# Tuning a nanobody against a TIGR01244 family phosphatase

The target, a TIGR01244 family phosphatase from Phyllobacteriaceae: MDIKYIAADVAVCGQISQADIAALRAQGFKSLICNRPDGESADQVDAEDIRSVAVAAGLEFRFIPVSPATGITPDNLQNTIDALEELPRPIFAYCRSGARSANLYQAAVMRGARP

The starting binder, a nanobody of 126 residues: QVQLVESGGGPVEAGGSLRLSCAASGRTLNDYGLAWFRQAPGKEREFLSVLLWLLGFTSIADSVKGRFTMSRDPAKITVYLQMNGLKPEDTAVYYCAAVEVANFWLVEEGKGDYDWGQGTQVTVSS

Backbone model:
């Protein structure tokens, strides 16, 4: 995992697997956000498979997909604003490369979300 | 609208290194990403890397991962492309591009509307 902090307690990353959850918990993350729609590549672990392991490990989880076809929408933007207000910190968000996660975070903060 | 000036290109021997610079002006960059592309003769432009200016987040194409890195200097309003282990197939015109945050994720797909620099030639000899 190439974890990149974009705020003191918010980090982004590319695609993860179930095996990464233990390491994320050991690093102190309390919440995960998946920003990647299922089915973008053949070797991608589905969001639900990540959620199951994350929740079993005691992490909160949100699925807020950003499709390359539709991008940031009122719904995924509002869901991100809500997640940044509600989720226990630190927060770990991922997509294919982390780029969509970083972009959505910046858009949410520019709309007044908690940094 | 964003003015971009690339520099640092030139001839280099295979295995060598170069650092390209892209100085930006004309607008504040808080709402922009900056990207590097290259175009070899007879080929389409190829995405190399992108940096989200405000947050400092970077992403780099798999084809150059481990050899190329992107960085910024906020004081100089400049981004860099550090290129190591250069090969003859890296010979191309290298372009800096600016994209609004609303379209940032499209950059890795080679899509979006960009403000382009004029490019800088990199020529890697064997």
């Amino acid at each position: 995992m190439d974890i990149k902090y974009i705020a003191a307690d918010v980090a982004v990353c590319g695609q993860i697997s179930q095996a990464d959850i233990a390491a994320l918990r050991a690093q102190g993350f309390k919440s995960l956000i998946c920003n990647r729609p299922d089915g973008e590549s053949a070797d991608q672990v589905d969001a639900e498979d990540i959620r199951s392991v994350a929740v079993a490990a005691g992490l909160e989880f949100r699925f807020i997909p950003v499709s390359p076809a539709t991008g940031i929408t009122p719904d995924n933007l509002q869901n991100t604003i809500d997640a940044l207000e509600e989720l226990p910190r630190p927060i770990f968000a991922y997509c294919r490369s982390g780029a969509r996660s970083a972009n959505l975070y910046q858009a949410a903060v520019m709309r007044g979300a908690r940094p | 609208q964003v003015q971009l000036v690339e520099s640092g290109g030139g001839p280099v021997e295979a295995g060598g290194s170069l650092r390209l610079s892209c100085a930006a002006s004309g607008r504040t960059l808080n709402d922009y990403g900056l990207a590097w592309f290259r175009q070899a003769p007879g080929k389409e432009r190829e995405f190399l890397s992108v940096l989200l200016w405000l947050l400092g987040f970077t992403s780099i194409a798999d084809s150059v991962k481990g050899r190329f890195t992107m960085s910024r200097d906020p004081a100089k309003i400049t981004v860099y492309l550090q290129m190591n282990g250069l090969k003859p197939e890296d010979t191309a015109v290298y372009y800096c591009a600016a994209v609004e945050v609303a379209n940032f994720w499209l950059v890795e797909e080679g899509k979006g509307d960009y403000d382009w620099g004029q490019g800088t030639q990199v020529t890697v000899s064997s």

The site centers on a target helix bearing A99, R100, A102, N103, Y105 and Q106. Beside it lie strand residues K4, I6 and V12, and loops that include I72 and R96. The binder's CDR2 covers the strands and part of the helix, while CDR3 reaches from the helix to the loops. Residues are numbered sequentially along each chain, not by an antibody scheme.

All structures and binding outcomes here are computed, not measured. Each mutant is built on the best design so far, called the baseline, and compared with it.

## 1. V101H and V107A

Together, V101H and V107A give a better predicted binder. In CDR3, H101 keeps the valine's backbone hydrogen bond to target N103, but its larger side chain rests against target M110 instead of Q106. Binder position 107 makes no lasting contact with either side chain. Elsewhere, binder F57 picks up target I6, and binder W105 exchanges target G71 for A99.

The reach to M110 may help, although this mutant alone cannot separate the two mutations. Both enter the baseline.

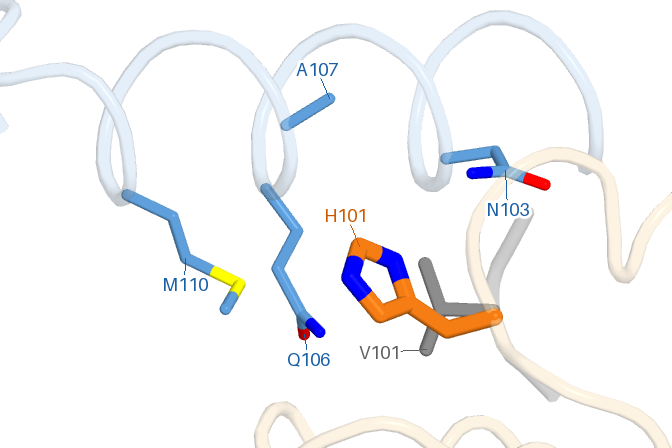
V101H beside target N103, Q106, A107 and M110, with the old side chain gray, the new one orange and target residues blue. Each close-up shows one of several predicted models, with close polar atoms joined by dashes; the discussion ignores those that don't recur across predictions.

## 2. L54N

The L54N mutant roughly matches the baseline in predicted binding. Leucine at this CDR2 position lies against target Q106. Asparagine keeps that contact and adds a hydrogen bond to the same residue. A polar group must shed water to form such a bond, which may cancel the benefit. The baseline retains L54.

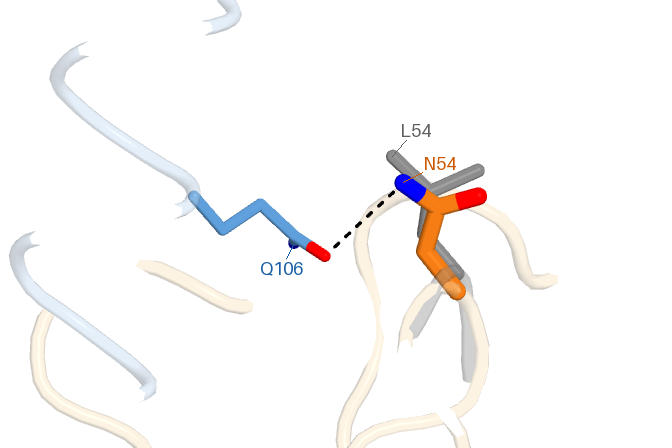
L54N beside target Q106.

## 3. L52H and S59Q

In this binder, L52H with S59Q sharply reduces predicted binding. In the baseline's CDR2, L52 sits against target Q106, while S59 only grazes target K4 and S97. The mutant cannot be placed reliably on the target, so there are no new contacts to interpret. A polar ring may fit poorly in the leucine's space, but the longer glutamine could also be responsible. Neither mutation is kept.

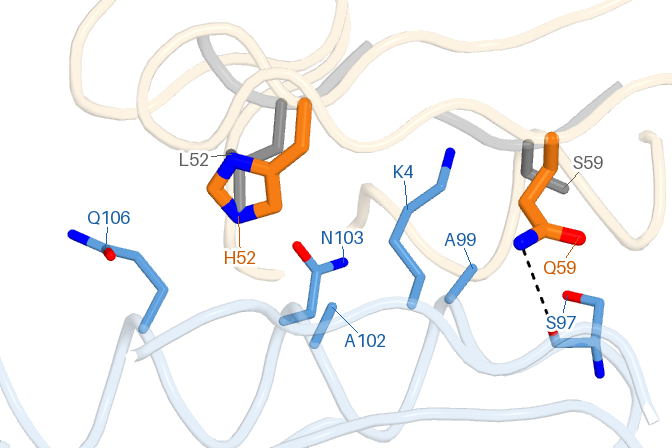
L52H and S59Q with target K4, S97, A99, A102, N103 and Q106.

## 4. L106F and E109I

For L106F with E109I, the computed result is much weaker binding. These CDR3 positions are peripheral in the baseline, where L106 brushes target P68 and E109 brushes target R96. Neither replacement holds a contact, and the binder adopts a different pose.

The loss of such light contacts hardly explains so large a drop. Two new hydrophobic side chains, one replacing a charge, may change the loop's shape. The baseline stands.

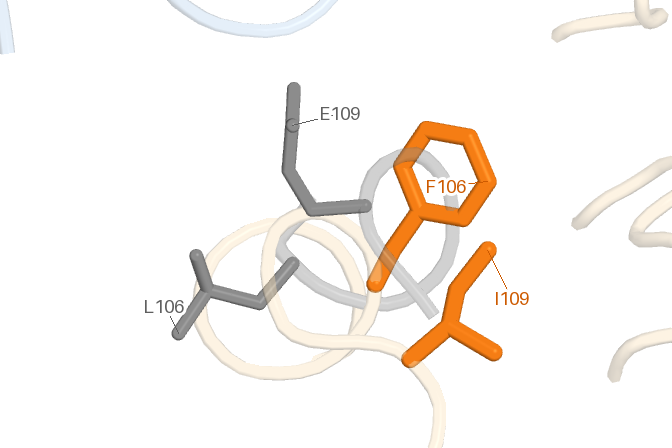
L106F and E109I, with the old binder laid onto the new pose and no target residue close enough to draw.

## 5. H101V

The sequence containing H101V is predicted to bind more loosely. The restored valine keeps the backbone hydrogen bond to target N103 but does not reach target M110. Binder W105 also regains target G71 and loses S67.

Because A107 is still present, this mutant isolates position 101. Histidine is favored in this setting, plausibly for its longer reach, and it stays in the baseline.

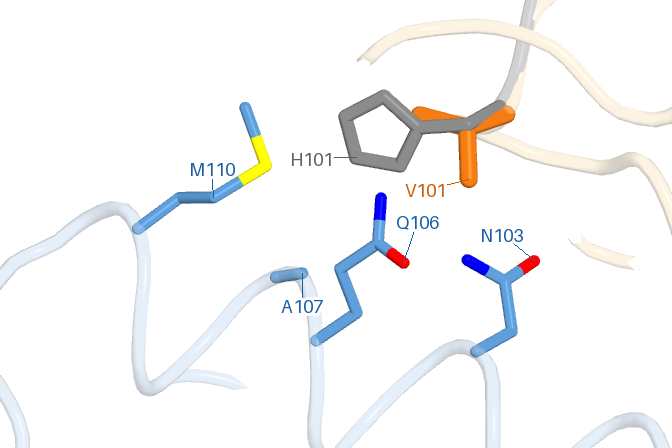
H101V beside target N103, Q106, A107 and M110.

## 6. A102R and E108K

In the model, A102R with E108K appears to impair binding severely. In the baseline's CDR3, A102 makes a backbone hydrogen bond to target N103, and E108 forms a salt bridge with target R96 and a hydrogen bond to S97. No dependable pose emerges for the mutant.

Lysine would put a positive charge opposite the target's arginine, a likely source of repulsion. The bulky, charged R102 may contribute too. Both mutations are discarded.

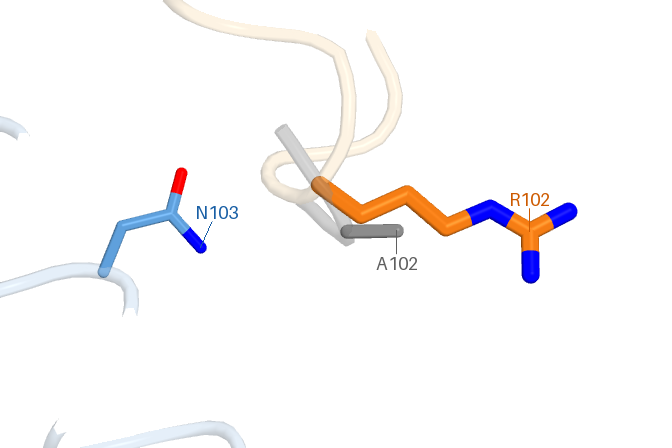
A102R near target N103, with the mutant laid onto the baseline's pose.

## 7. H101V and A102L

H101V with A102L yields a better binder by prediction. Binder L102 gives up the alanine's backbone hydrogen bond to target N103 and settles against target I72. Its neighbor, binder N103, now makes a backbone hydrogen bond to target N103. Binder V101 keeps its own bond to that residue and touches target Q106 and M110, while binder F57 loses target I6.

H101V alone is unfavorable in mutant 5, so A102L makes the difference. Leucine against isoleucine is a natural hydrophobic pairing, and the longer side chain probably covers surface that alanine cannot. Both mutations are carried forward.

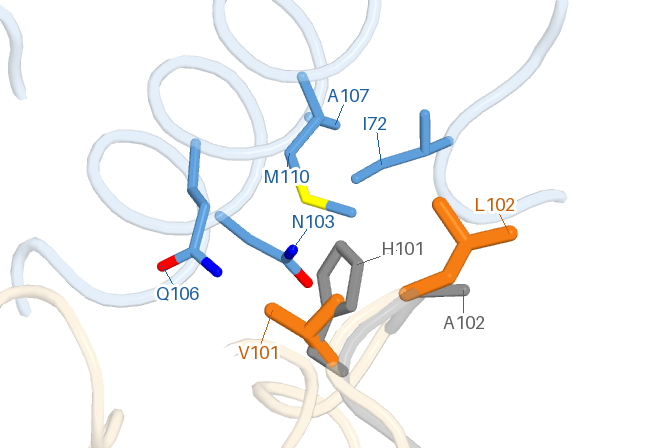
H101V and A102L with target I72, N103, Q106, A107 and M110.

## 8. N30G

The N30G mutant outperforms the baseline in predicted binding. In CDR1, N30 makes a backbone hydrogen bond to target Q106, whereas glycine only skims that residue. In CDR3, binder N103 gains contact with target G71, and binder V101 loses its packing against target Q106 and M110.

These contacts do not readily explain the gain. Glycine's flexible backbone may let the binder seat itself more comfortably. G30 joins the baseline.

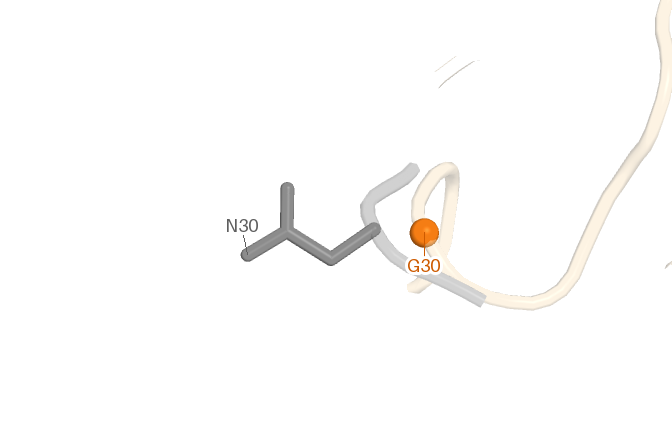
N30G, with no target residue close enough to draw.

## 9. L52Y and N103S

Introducing L52Y and N103S greatly reduces modelled binding. Binder Y52 keeps the leucine's contact with target A102 but exchanges Q106 for N103. Serine at binder position 103 loses everything the asparagine provides: packing on target G71, a hydrogen bond to the backbone of target I72, and the backbone bond to target N103.

The pose shifts. Despite new contacts from binder D31, L55 and F57, CDR3 loosens at V101, L102 and F104. Serine may be too short to bridge to the target loop, or tyrosine may crowd the helix. The baseline is unchanged.

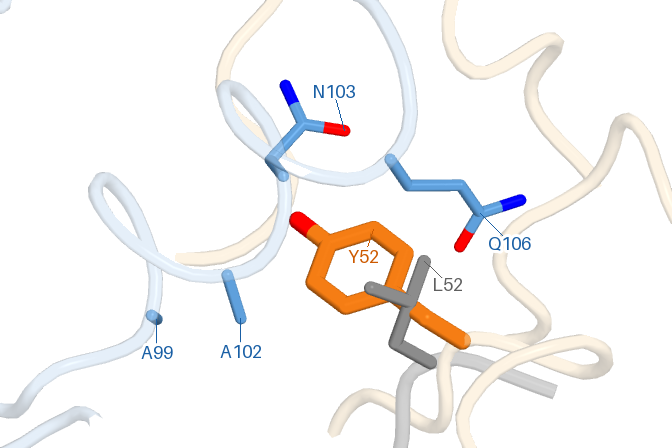
L52Y beside target A99, A102, N103 and Q106.

## 10. G56N

For G56N, computed binding is essentially unaltered. Neither glycine nor asparagine at this CDR2 position engages the target consistently, although neighboring binder L55 gains contact with target A102. The position seems to have room for a side chain without profiting from this one. G56 remains.

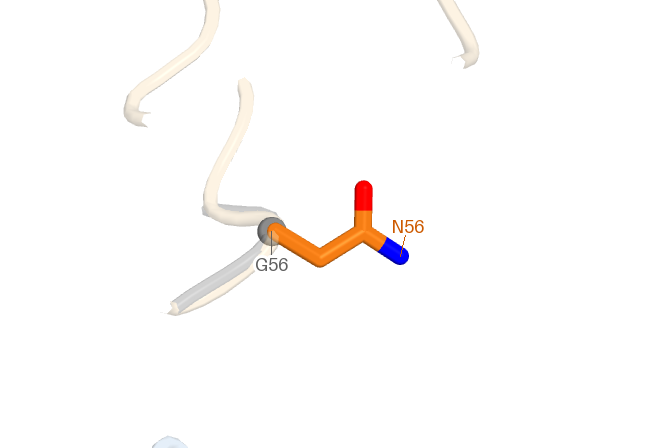
G56N, with no target residue close enough to draw.

## 11. L54S and L55I

The sequence containing L54S and L55I binds more loosely in the prediction. Binder L55 spans target I6, Y105 and Q106, linking strand and helix, but isoleucine retains only I6. The small S54 scarcely reaches target Q106. Binder L52 also loses target A102, while binder N103 gains packing on target I72.

CDR2 thus covers less of the helix, a plausible cause that cannot be assigned to either mutation alone. Both leucines stay.

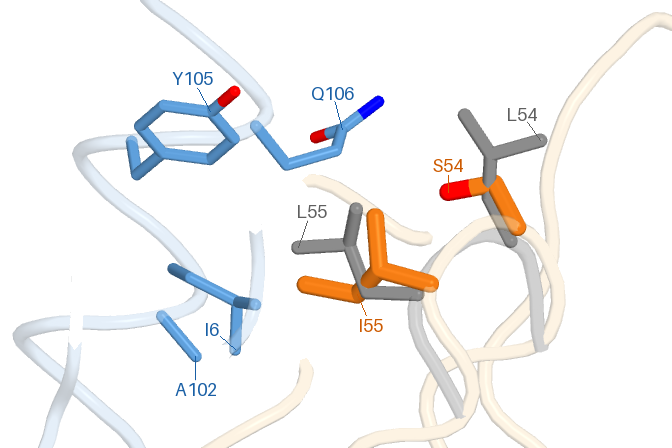
L55I and L54S with target I6, A102, Y105 and Q106.

## 12. L55P

L55P appears to impair binding greatly in the modelled complex. Proline holds on to target I6 but loses Y105 and Q106. Binder L54 parts from target Q106, and binder N103 from target G71. A salt bridge gained between binder E109 and target R96 does not compensate.

Proline has less reach than leucine and constrains the backbone, so it probably both removes packing and distorts CDR2. The baseline keeps L55.

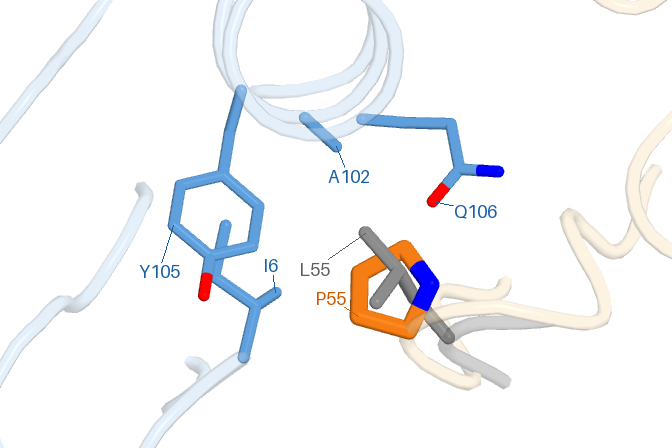
L55P beside target I6, A102, Y105 and Q106.

## 13. L54Q and F104Q

L54Q with F104Q makes a far worse predicted binder. Binder Q54 still lies against target Q106. In CDR3, Q104 keeps the backbone hydrogen bond to target N103 but loses the phenylalanine's packing against target A99 and N103. Other contacts rearrange, with binder W105 replacing binder N103 as a backbone partner of target N103.

Since position 54 tolerates an amide in mutant 2, the missing ring is the likelier cause, though it is not isolated. Neither mutation is retained.

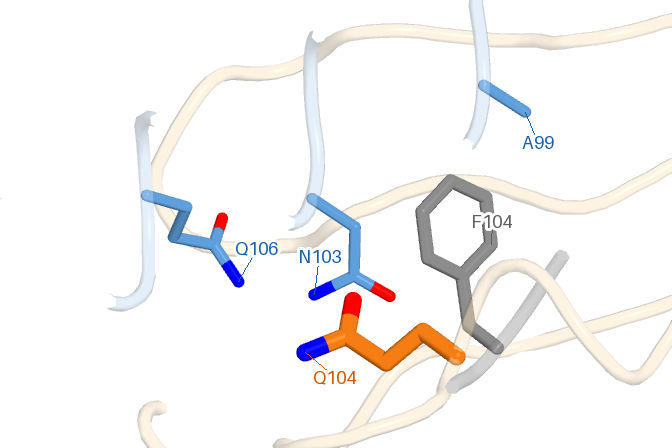
F104Q beside target A99, N103 and Q106.

## 14. L55I and F104V

The mutant with L55I and F104V falls far below the baseline in predicted binding. Here binder I55 keeps target I6, Y105 and Q106, adds A102, and makes a backbone hydrogen bond to Q106. Binder V104 still touches target N103 but loses its backbone bond there and its contact with target A99.

Binder D31 and Y32 gain contacts, including a salt bridge from D31 to target R111, while binder N103 releases target G71 and I72. The gains in CDR1 and CDR2 apparently cannot offset a weakened CDR3. The baseline stands.

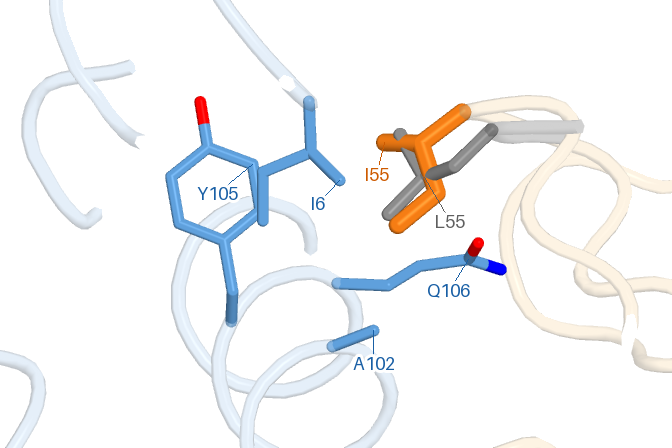
L55I beside target I6, A102, Y105 and Q106.

## 15. L54Y and F104Y

Combining L54Y and F104Y sharply reduces predicted binding. Binder Y54 keeps target Q106 and extends to V109. Binder Y104 preserves the packing on target A99 and N103 but loses the backbone hydrogen bond. Binder N103 again detaches from target G71 and I72, despite gains at binder D31, F57 and V101.

The extra hydroxyl at position 104 may displace CDR3, or the bulk at position 54 may tilt the binder. Neither tyrosine is kept.

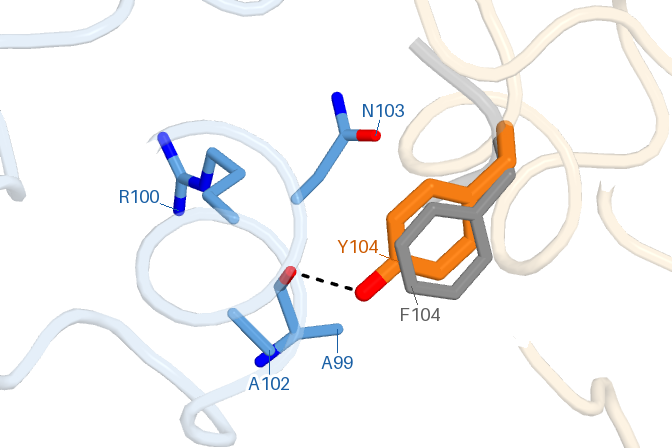
F104Y beside target A99, R100, A102 and N103.

## The resulting design

The best design is mutant 8, which differs from the start by N30G, A102L and V107A. Position 101 has returned to valine, and V107A is never tested alone. The design is predicted to bind far better than the starting nanobody, with a confidently modelled interface.

Its sequence: QVQLVESGGGPVEAGGSLRLSCAASGRTLGDYGLAWFRQAPGKEREFLSVLLWLLGFTSIADSVKGRFTMSRDPAKITVYLQMNGLKPEDTAVYYCAAVEVLNFWLAEEGKGDYDWGQGTQVTVSS

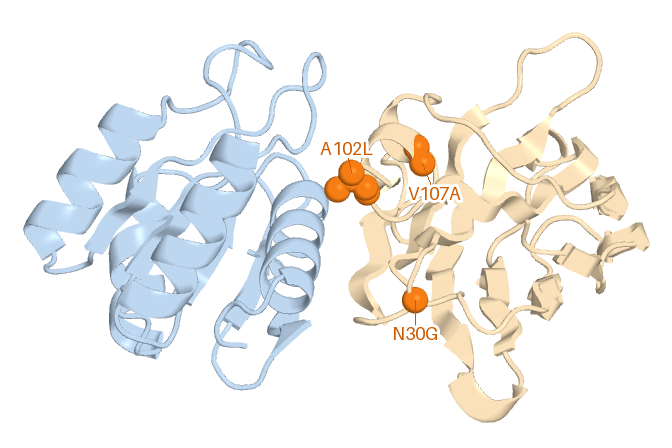
The final complex, with the target pale blue, the binder pale orange and side chains that differ from the start as orange spheres.

## What this target wants from a binder

The predictions favor a hydrophobic CDR2 across the target's helix and strands. Binder L52 covers target A102 and Q106, and binder L55 spans target I6, Y105 and Q106. Binder F57 lies among target K4, V12, G98, A99 and A102, while the backbone of binder T58 bonds to target K4. Binder positions 54 and 56 each accept asparagine without predicted gain.

In CDR3, the favored arrangement combines backbone hydrogen bonds to target N103, from binder positions 101, 103 and 104, with well-fitted side chains. Leucine at 102 meets target I72, and asparagine at 103 bonds to that residue's backbone. Phenylalanine at 104 covers target A99 and N103, tryptophan at 105 bridges the helix and the target's V66 and P68, and glutamate at 108 pairs with target R96. In CDR1, glycine is preferred to asparagine at position 30.

The predictions argue most directly against proline at binder position 55. They also caution against histidine or tyrosine at 52, positive charges at 102 and 108, serine at 103, replacing F104, and combining L106F with E109I, although all of this evidence comes from double mutants. An added hydrogen bond or salt bridge does not by itself improve predicted binding, and the favored designs are those that keep both CDR2 and CDR3 seated on the target.